The target is a DUF2141 domain-containing protein from Pseudomonadota, and the sequence here may be just one domain of it. The site is made of loops that present hydrophobic side chains, several arginines and exposed backbone. None of these binders has been made or assayed, so every structure and every effect on binding is a computed prediction.

Target sequence: MSTRRSVMQKLSLLAILCTLSATSAFAGDLTVKVSGVAGATGQVGCGLHASGATFPMGQTPAQVWVPANPAGVTCRFEGVAPGAYAVAVSHDLNGNRKTDTNFLGMPTEAWGVSNNVRPGLRAPRFDEARFAVPAEGATISVRIAR

Starting binder, a 72-residue minibinder: PPSREEIIRIVRKKLAEVEDVMERLSERFGMSFEDILEEYRQDGSKDEEDYEILLNIRAAYQLLKRLLRELQ

Structure prediction before any mutation:
């Protein structure tokens, strides 16, 4: 009775090891090249969103903040699991690391999103900004404007 | 509780924010805010959410102008 149980435990451990090895080899980086930065004041922030629940201005733990540069900036997200995402970018002029909005909820500083979607007045929807990140990673370009 | 002067300052700040939005839309569309709103009203192919946002901007403008007039 005890020997059959020992063999089953060894086979289960082998299966776990094989699955772990296969999945860990293919998480790459996402590089976001940002253009349209009007000046060197403040920072540019990039948020990586996996759902419409947070996109575009909600909190995400995947954030990158870099000094503003009118020649453009680069946000890098390391070890991004393969999947569908949207990126929101803003130019934070006052350094509070938030997308500043007026009381109407509209951004007061330059912004842009993945696929460079800019609706007439409404916020972009996740499905409009959605793109795939493959296992090897990706590079995208986002243009910001007021 | 905020003073009357503090309330006036808050209302003026909000009104300036609405006026900035209206001006930027006018520059972007190349026409007055009221003309933008009329185009959205008349053209059923325009995004309905955008039209609702335009209506809310005008309503906020009108309310803030009235409040400021009453407080002064």
């Amino acid at each position: 009775m005890s020997t059959r149980r020992s063999v089953m435990q060894k086979l289960s451990l082998l299966a776990i090891l094989c699955t772990l090895s296969a999945t860990s080899a293919f998480a790459g980086d996402l590089t976001v090249k940002v253009s349209g930065v009007a000046g060197a004041t403040g920072q540019v922030g990039c948020g990586l969103h996996a759902s419409g629940a947070t996109f575009p201005m909600g909190q995400t733990p995947a954030q990158v903040w870099v000094p503003a540069n009118p020649a453009g900036v680069t946000c890098r997200f390391e070890g991004v699991a393969p999947g569908a995402y949207a990126v929101a970018v803003s130019h934070d002029l006052n350094g509070n690391r938030k997308t500043d909005t007026n009381f109407l909820g509209m951004p007061t500083e330059a912004w842009g999103v993945s696929n460079n979607v800019r609706p007439g007045l409404r916020a972009p929807r996740f499905d409009e900004a959605r793109f795939a990140v493959p296992a090897e990673g990706a590079t995208i370009s986002v243009r910001i404007a007021r | 509780p905020p003073s009357r002067e503090e309330i006036i300052r808050i209302v003026r700040k909000k009104l300036a924010e609405v006026e900035d939005v209206m001006e930027r839309l006018s520059e972007r569309f190349g026409m007055s805010f009221e003309d933008i709103l009329e185009e959205y009203r008349q053209d059923g192919s325009k995004d309905e959410e955008d039209y609702e946002i335009l209506l809310n901007i005008r309503a906020a403008y009108q309310l803030l102008k009235r409040l400021l007039r009453e407080l002064q």

The binder's first helix runs past the target's N102, F103 and M106, while its third helix and the loop before it meet the target's G120, L121, R122 and R125. Each mutant is compared with the template, meaning the best design so far. Mutations are always in the binder.

The first mutant, E to A at position 17, scores about the same as the template. In helix 1, E17 lies against the target's N102 and F103 and hydrogen bonds to the F103 backbone. Alanine keeps only the F103 contact, so that hydrogen bond appears dispensable.

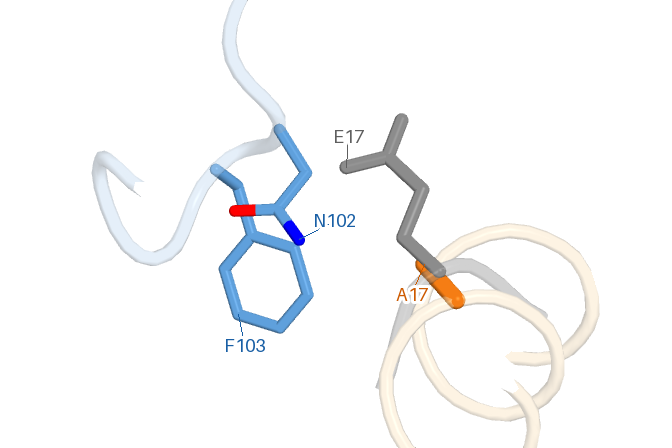
E to A at position 17 beside target N102 and F103, with the old side chain gray, the new one orange and target residues blue. In every panel, a dashed line is a polar contact in that particular model; the text goes by what most predictions agree on, which may be fewer bonds.

Combining E to Y at position 17 with R to Q at position 24 gives lower predicted affinity. The mutant cannot be placed reliably on the target. Tyrosine may crowd N102 and F103, while glutamine removes a positive charge near the target's R146, but their effects cannot be separated.

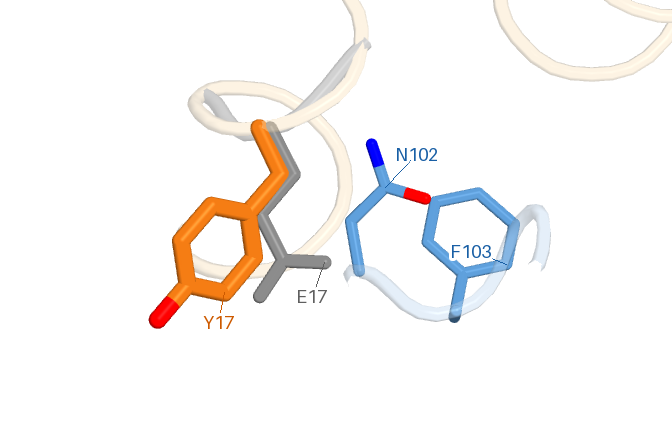
E to Y at position 17 near target N102 and F103, with the mutant laid onto the template's pose.

With D to Y at position 50, the binder scores far below the template. D50, in helix 3, nestles against the target's G120 and L121 and hydrogen bonds to the backbone of L121 and R122. The mutant's binding mode is uncertain, but an aromatic ring plausibly cannot fit where a short carboxylate meets the backbone.

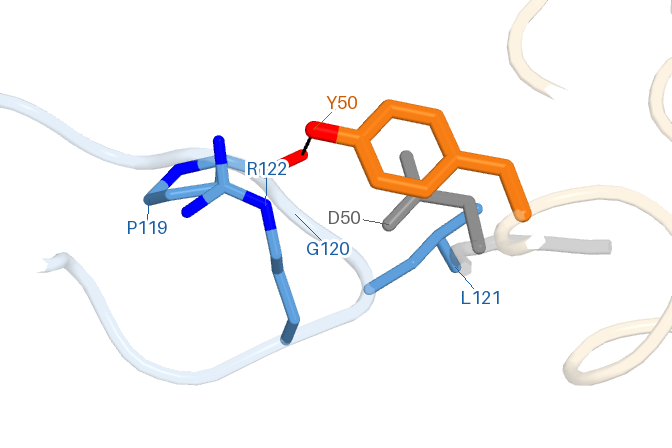
D to Y at position 50, with target P119, G120, L121 and R122.

E to L at position 49 is predicted to bind more weakly. This helix 3 glutamate rests against the target's R122 and forms a salt bridge with R125. Leucine preserves the R122 contact but has no charge, which points to the salt bridge as the useful part.

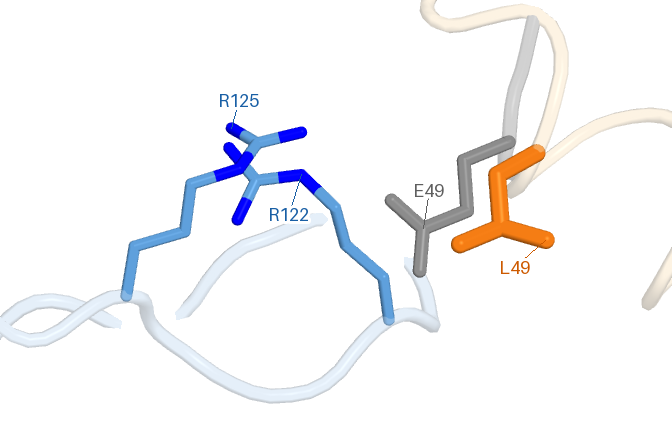
E to L at position 49, with target R122 and R125.

The mutant with E to P at position 17 is inferior by the score, and its placement on the target is unreliable. Since alanine is tolerated here, losing the glutamate is an unlikely cause. More probably, proline, which lacks a backbone NH, distorts helix 1 beside F103.

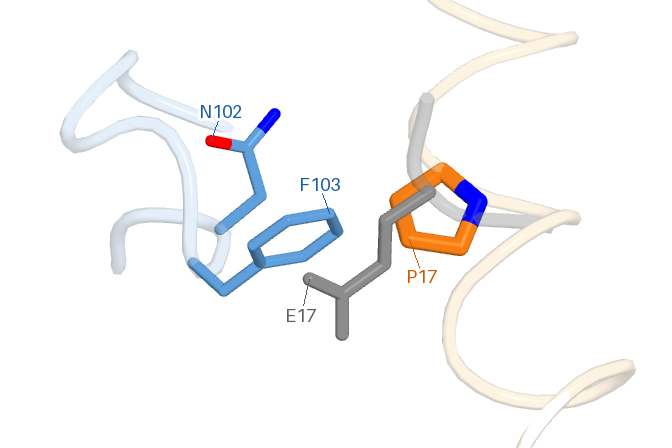
E to P at position 17, with target N102 and F103.

Changing I to A at position 53 makes the design less likely to bind, by the model. I53 in helix 3 covers the target's L121 and R122. No dependable pose emerges with alanine, whose methyl group is presumably too small to supply that hydrophobic contact.

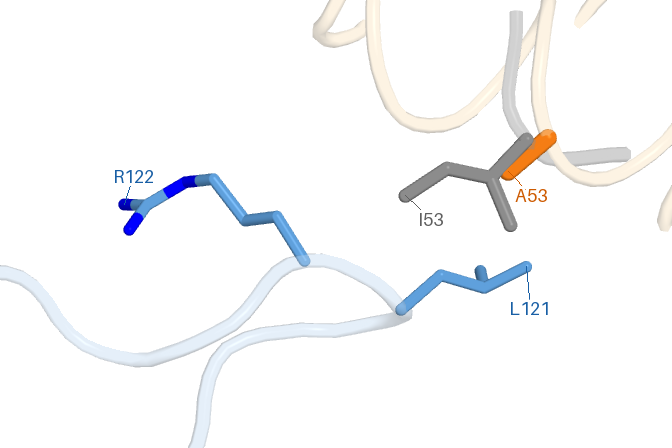
I to A at position 53, with target L121 and R122.

Next come D to K at position 20 and L to K at position 54, and predicted affinity is far lower. D20 in helix 1 only grazes the target's R146, whereas L54 in helix 3 sits against L121. The new pose is uncertain. Either lysine could hurt, one by approaching an arginine and the other by putting charge into a hydrophobic contact.

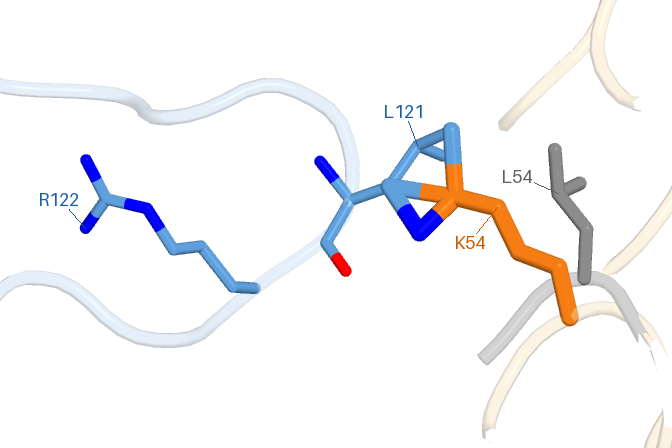
L to K at position 54, with target L121 and R122.

D to S at position 50 scores below the template. Serine still hydrogen bonds to the backbone of the target's L121 and R122 and touches L121, but it loses G120. Elsewhere, binder E17 and L64 lose interactions with F103, and binder R28 loses its bond to P119. A small polar group seems to replace aspartate only in part.

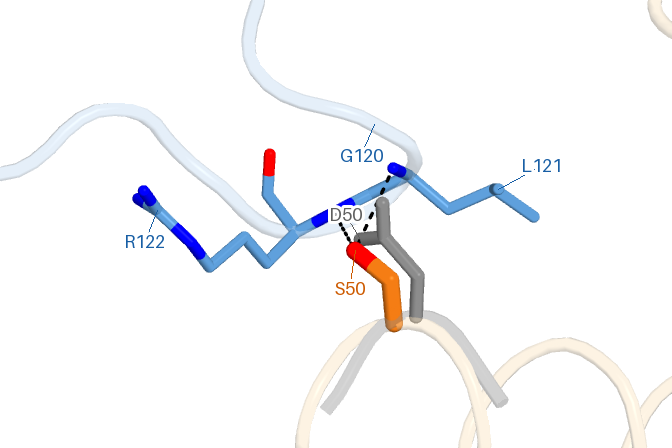
D to S at position 50, with target G120, L121 and R122.

Shortening E to D at position 17 leaves predicted affinity essentially unchanged. Aspartate touches the target's N102 and F103 without the backbone hydrogen bond, agreeing with the alanine result that this bond is optional.

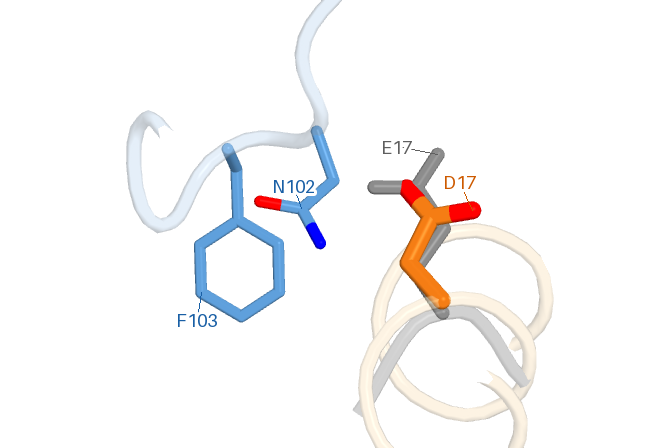
E to D at position 17, with target N102 and F103.

I to V at position 53 comes out level with the template by the score. Valine keeps the target's L121 but lets go of R122. Around it, binder Y40 reaches L121, D47 pairs with R125 and D50 leans on R122, while R28 and D50 give up some backbone interactions. Unlike alanine, valine apparently retains enough hydrophobic bulk.

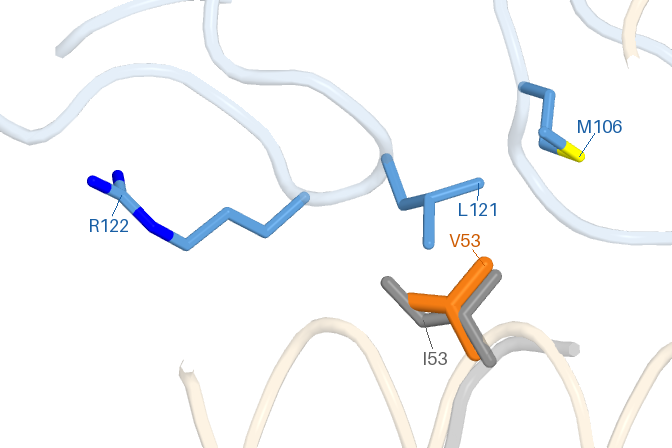
I to V at position 53, with target M106, L121 and R122.

For D to W at position 47, the model predicts weaker binding. This loop aspartate forms a salt bridge with the target's R122, whereas tryptophan only brushes R122 and R125. Binder D50 also loses its G120 contact and its hydrogen bond to L121. The ring seems a poor trade for a charge pair.

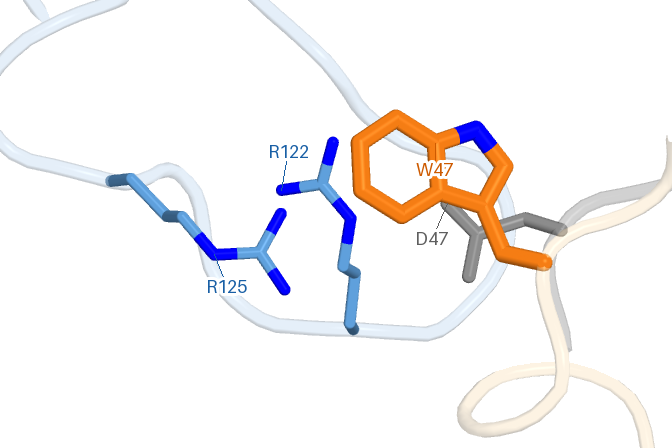
D to W at position 47, with target R122 and R125.

R to H at position 24 scores above the template. In helix 1, R24 holds a positive charge close to the target's R146. Histidine, shorter and mostly neutral, settles against R146 and hydrogen bonds to its backbone, probably exchanging repulsion for a useful contact. This mutant becomes the template.

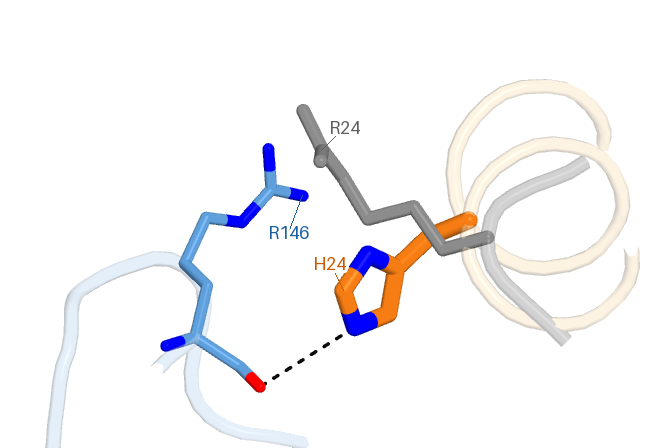
R to H at position 24, with target R146.

Pairing V to W at position 21 with D to S at position 50 lowers predicted affinity. Tryptophan in helix 1 touches the target's M106, as valine does, and serine again loses G120. Binder E17 loses its N102 contact and F103 hydrogen bond, and binder R28 comes near the target's R118. The serine was unfavorable alone, so the tryptophan's own effect is unclear.

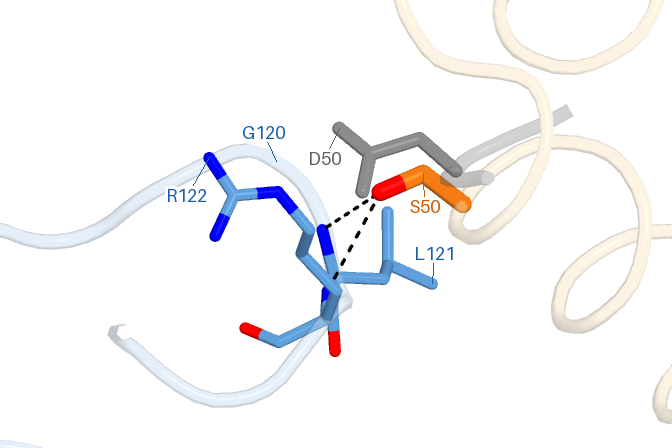
D to S at position 50, with target G120, L121 and R122.

A mutant carrying K to F at position 14 and R to Y at position 28, both in helix 1, is far inferior by the score. Phenylalanine keeps contact with the target's F103, while tyrosine rests on G120 in place of arginine's backbone hydrogen bond. Binder D50 loses its hold on G120 and H24 no longer lies against R146, although D47 gains a salt bridge with R125. Disruption around G120 is a plausible cause, but neither mutation is tested alone.

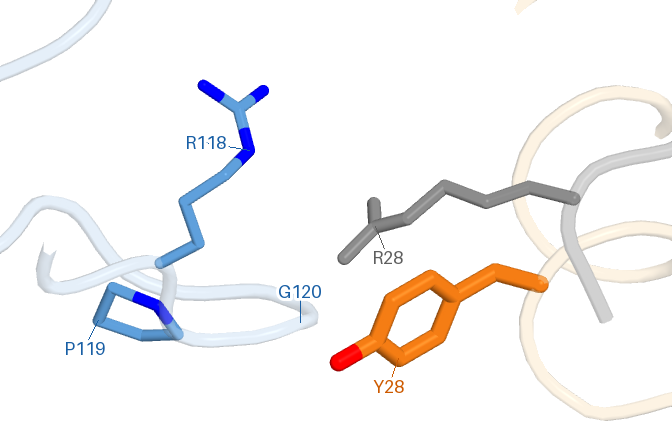
R to Y at position 28, with target R118, P119 and G120.

K to L at position 14 together with V to S at position 21 is predicted to bind more tightly. Leucine offers the target's F103 a fully nonpolar partner. Serine keeps the M106 contact and adds a hydrogen bond to N102, and binder L25 now reaches M106 too. Either mutation could account for the gain, and both enter the template.

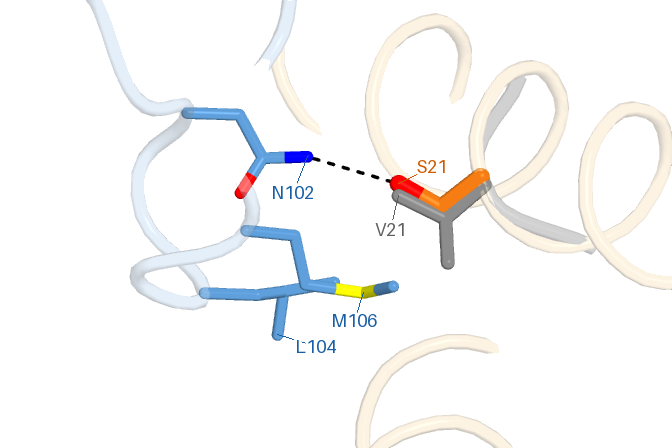
V to S at position 21, with target N102, L104 and M106.

D to I at position 50 leaves the binder far less likely to bind, by the model. In this template, aspartate hydrogen bonds to the backbone of the target's G120, L121 and R122. The mutant has no trustworthy pose, but isoleucine's side chain cannot make such bonds. With tyrosine and serine also scoring lower, the position seems to need both compactness and a carboxylate.

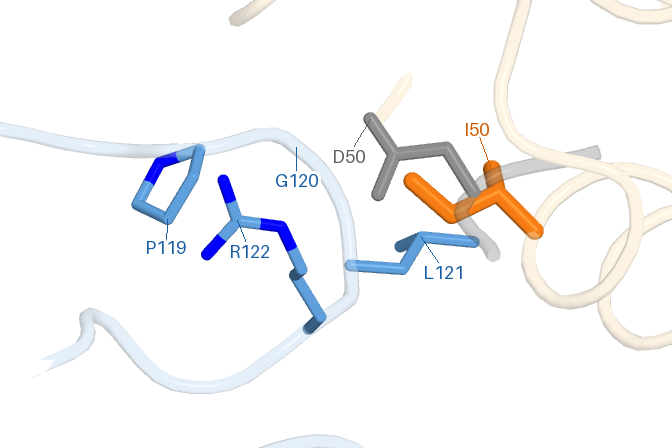
D to I at position 50, with target P119, G120, L121 and R122.

With R to K at position 28, the score hardly moves. Lysine keeps the hydrogen bonds to the backbone of the target's P119 and G120 and avoids arginine's close approach to R118. Either long donor appears to serve, and the template keeps arginine.

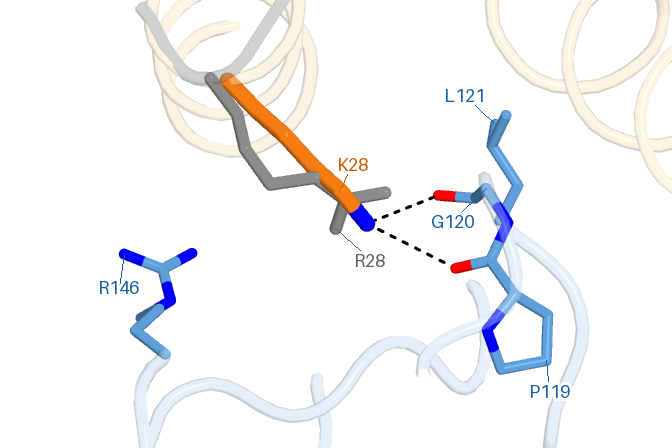
R to K at position 28, with target P119, G120, L121 and R146.

E to D at position 34 makes no real difference to predicted affinity. Neither residue at this helix 2 position has a lasting contact with the target. Binder F29 loses its contact with the target's L121, at no evident cost.

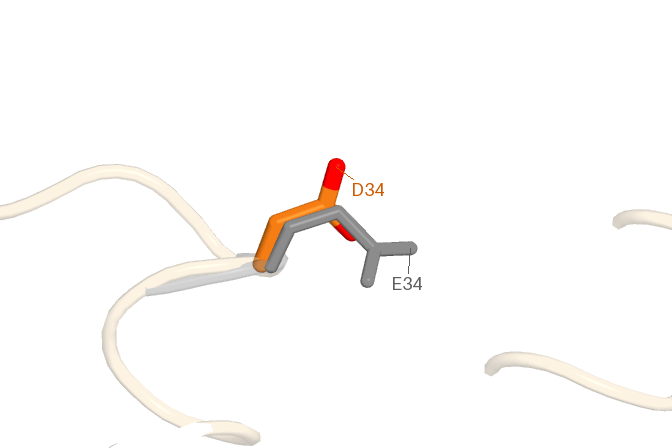
E to D at position 34, with no target residue close enough to draw.

L to T at position 25 is superior by the score and becomes the template. In helix 1, leucine touches the target's M106 and L121, while threonine touches only L121. A smaller side chain might let the helix seat more comfortably, but the contacts do not explain the gain.

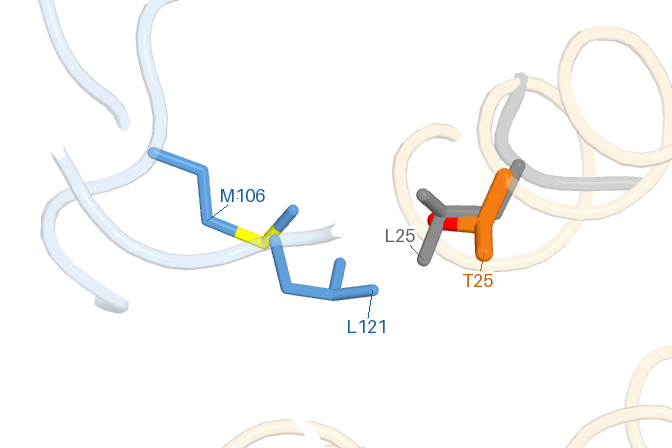
L to T at position 25, with target M106 and L121.

That mutant is the best overall. It carries K to L at position 14, V to S at position 21, R to H at position 24 and L to T at position 25, all in helix 1. It scores far above the starting binder, and its interface is predicted with confidence.

Final sequence: PPSREEIIRIVRKLLAEVEDSMEHTSERFGMSFEDILEEYRQDGSKDEEDYEILLNIRAAYQLLKRLLRELQ

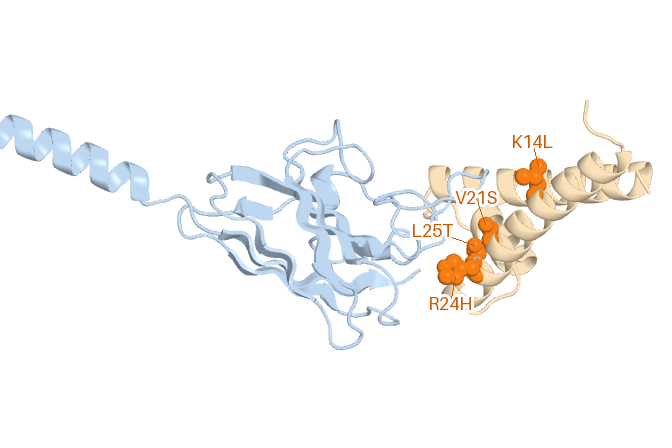
The final complex, with the target pale blue, the binder pale orange and side chains that differ from the start as orange spheres.

Against this target, the predictions favor acidic residues along the loop from G120 to R125. Binder D50 engages the backbone and is the most sensitive position tested, while D47 and E49 pair with R122 and R125. They also favor hydrophobic cover for the target's L121, from isoleucine or valine at binder position 53 and probably leucine at 54.

On helix 1, the favored pattern is L14 and V18 against the target's F103, S21 by N102, H24 by R146 and T25 by L121, with arginine or lysine at 28 reaching the P119 and G120 backbone. The evidence for L14 and S21 is joint, and V18 is never varied. Position 17 accepts alanine, aspartate or glutamate. The predictions argue against proline there, bulky or nonpolar replacements for the acids at 47, 49 and 50, alanine at 53, and positive charge facing R146.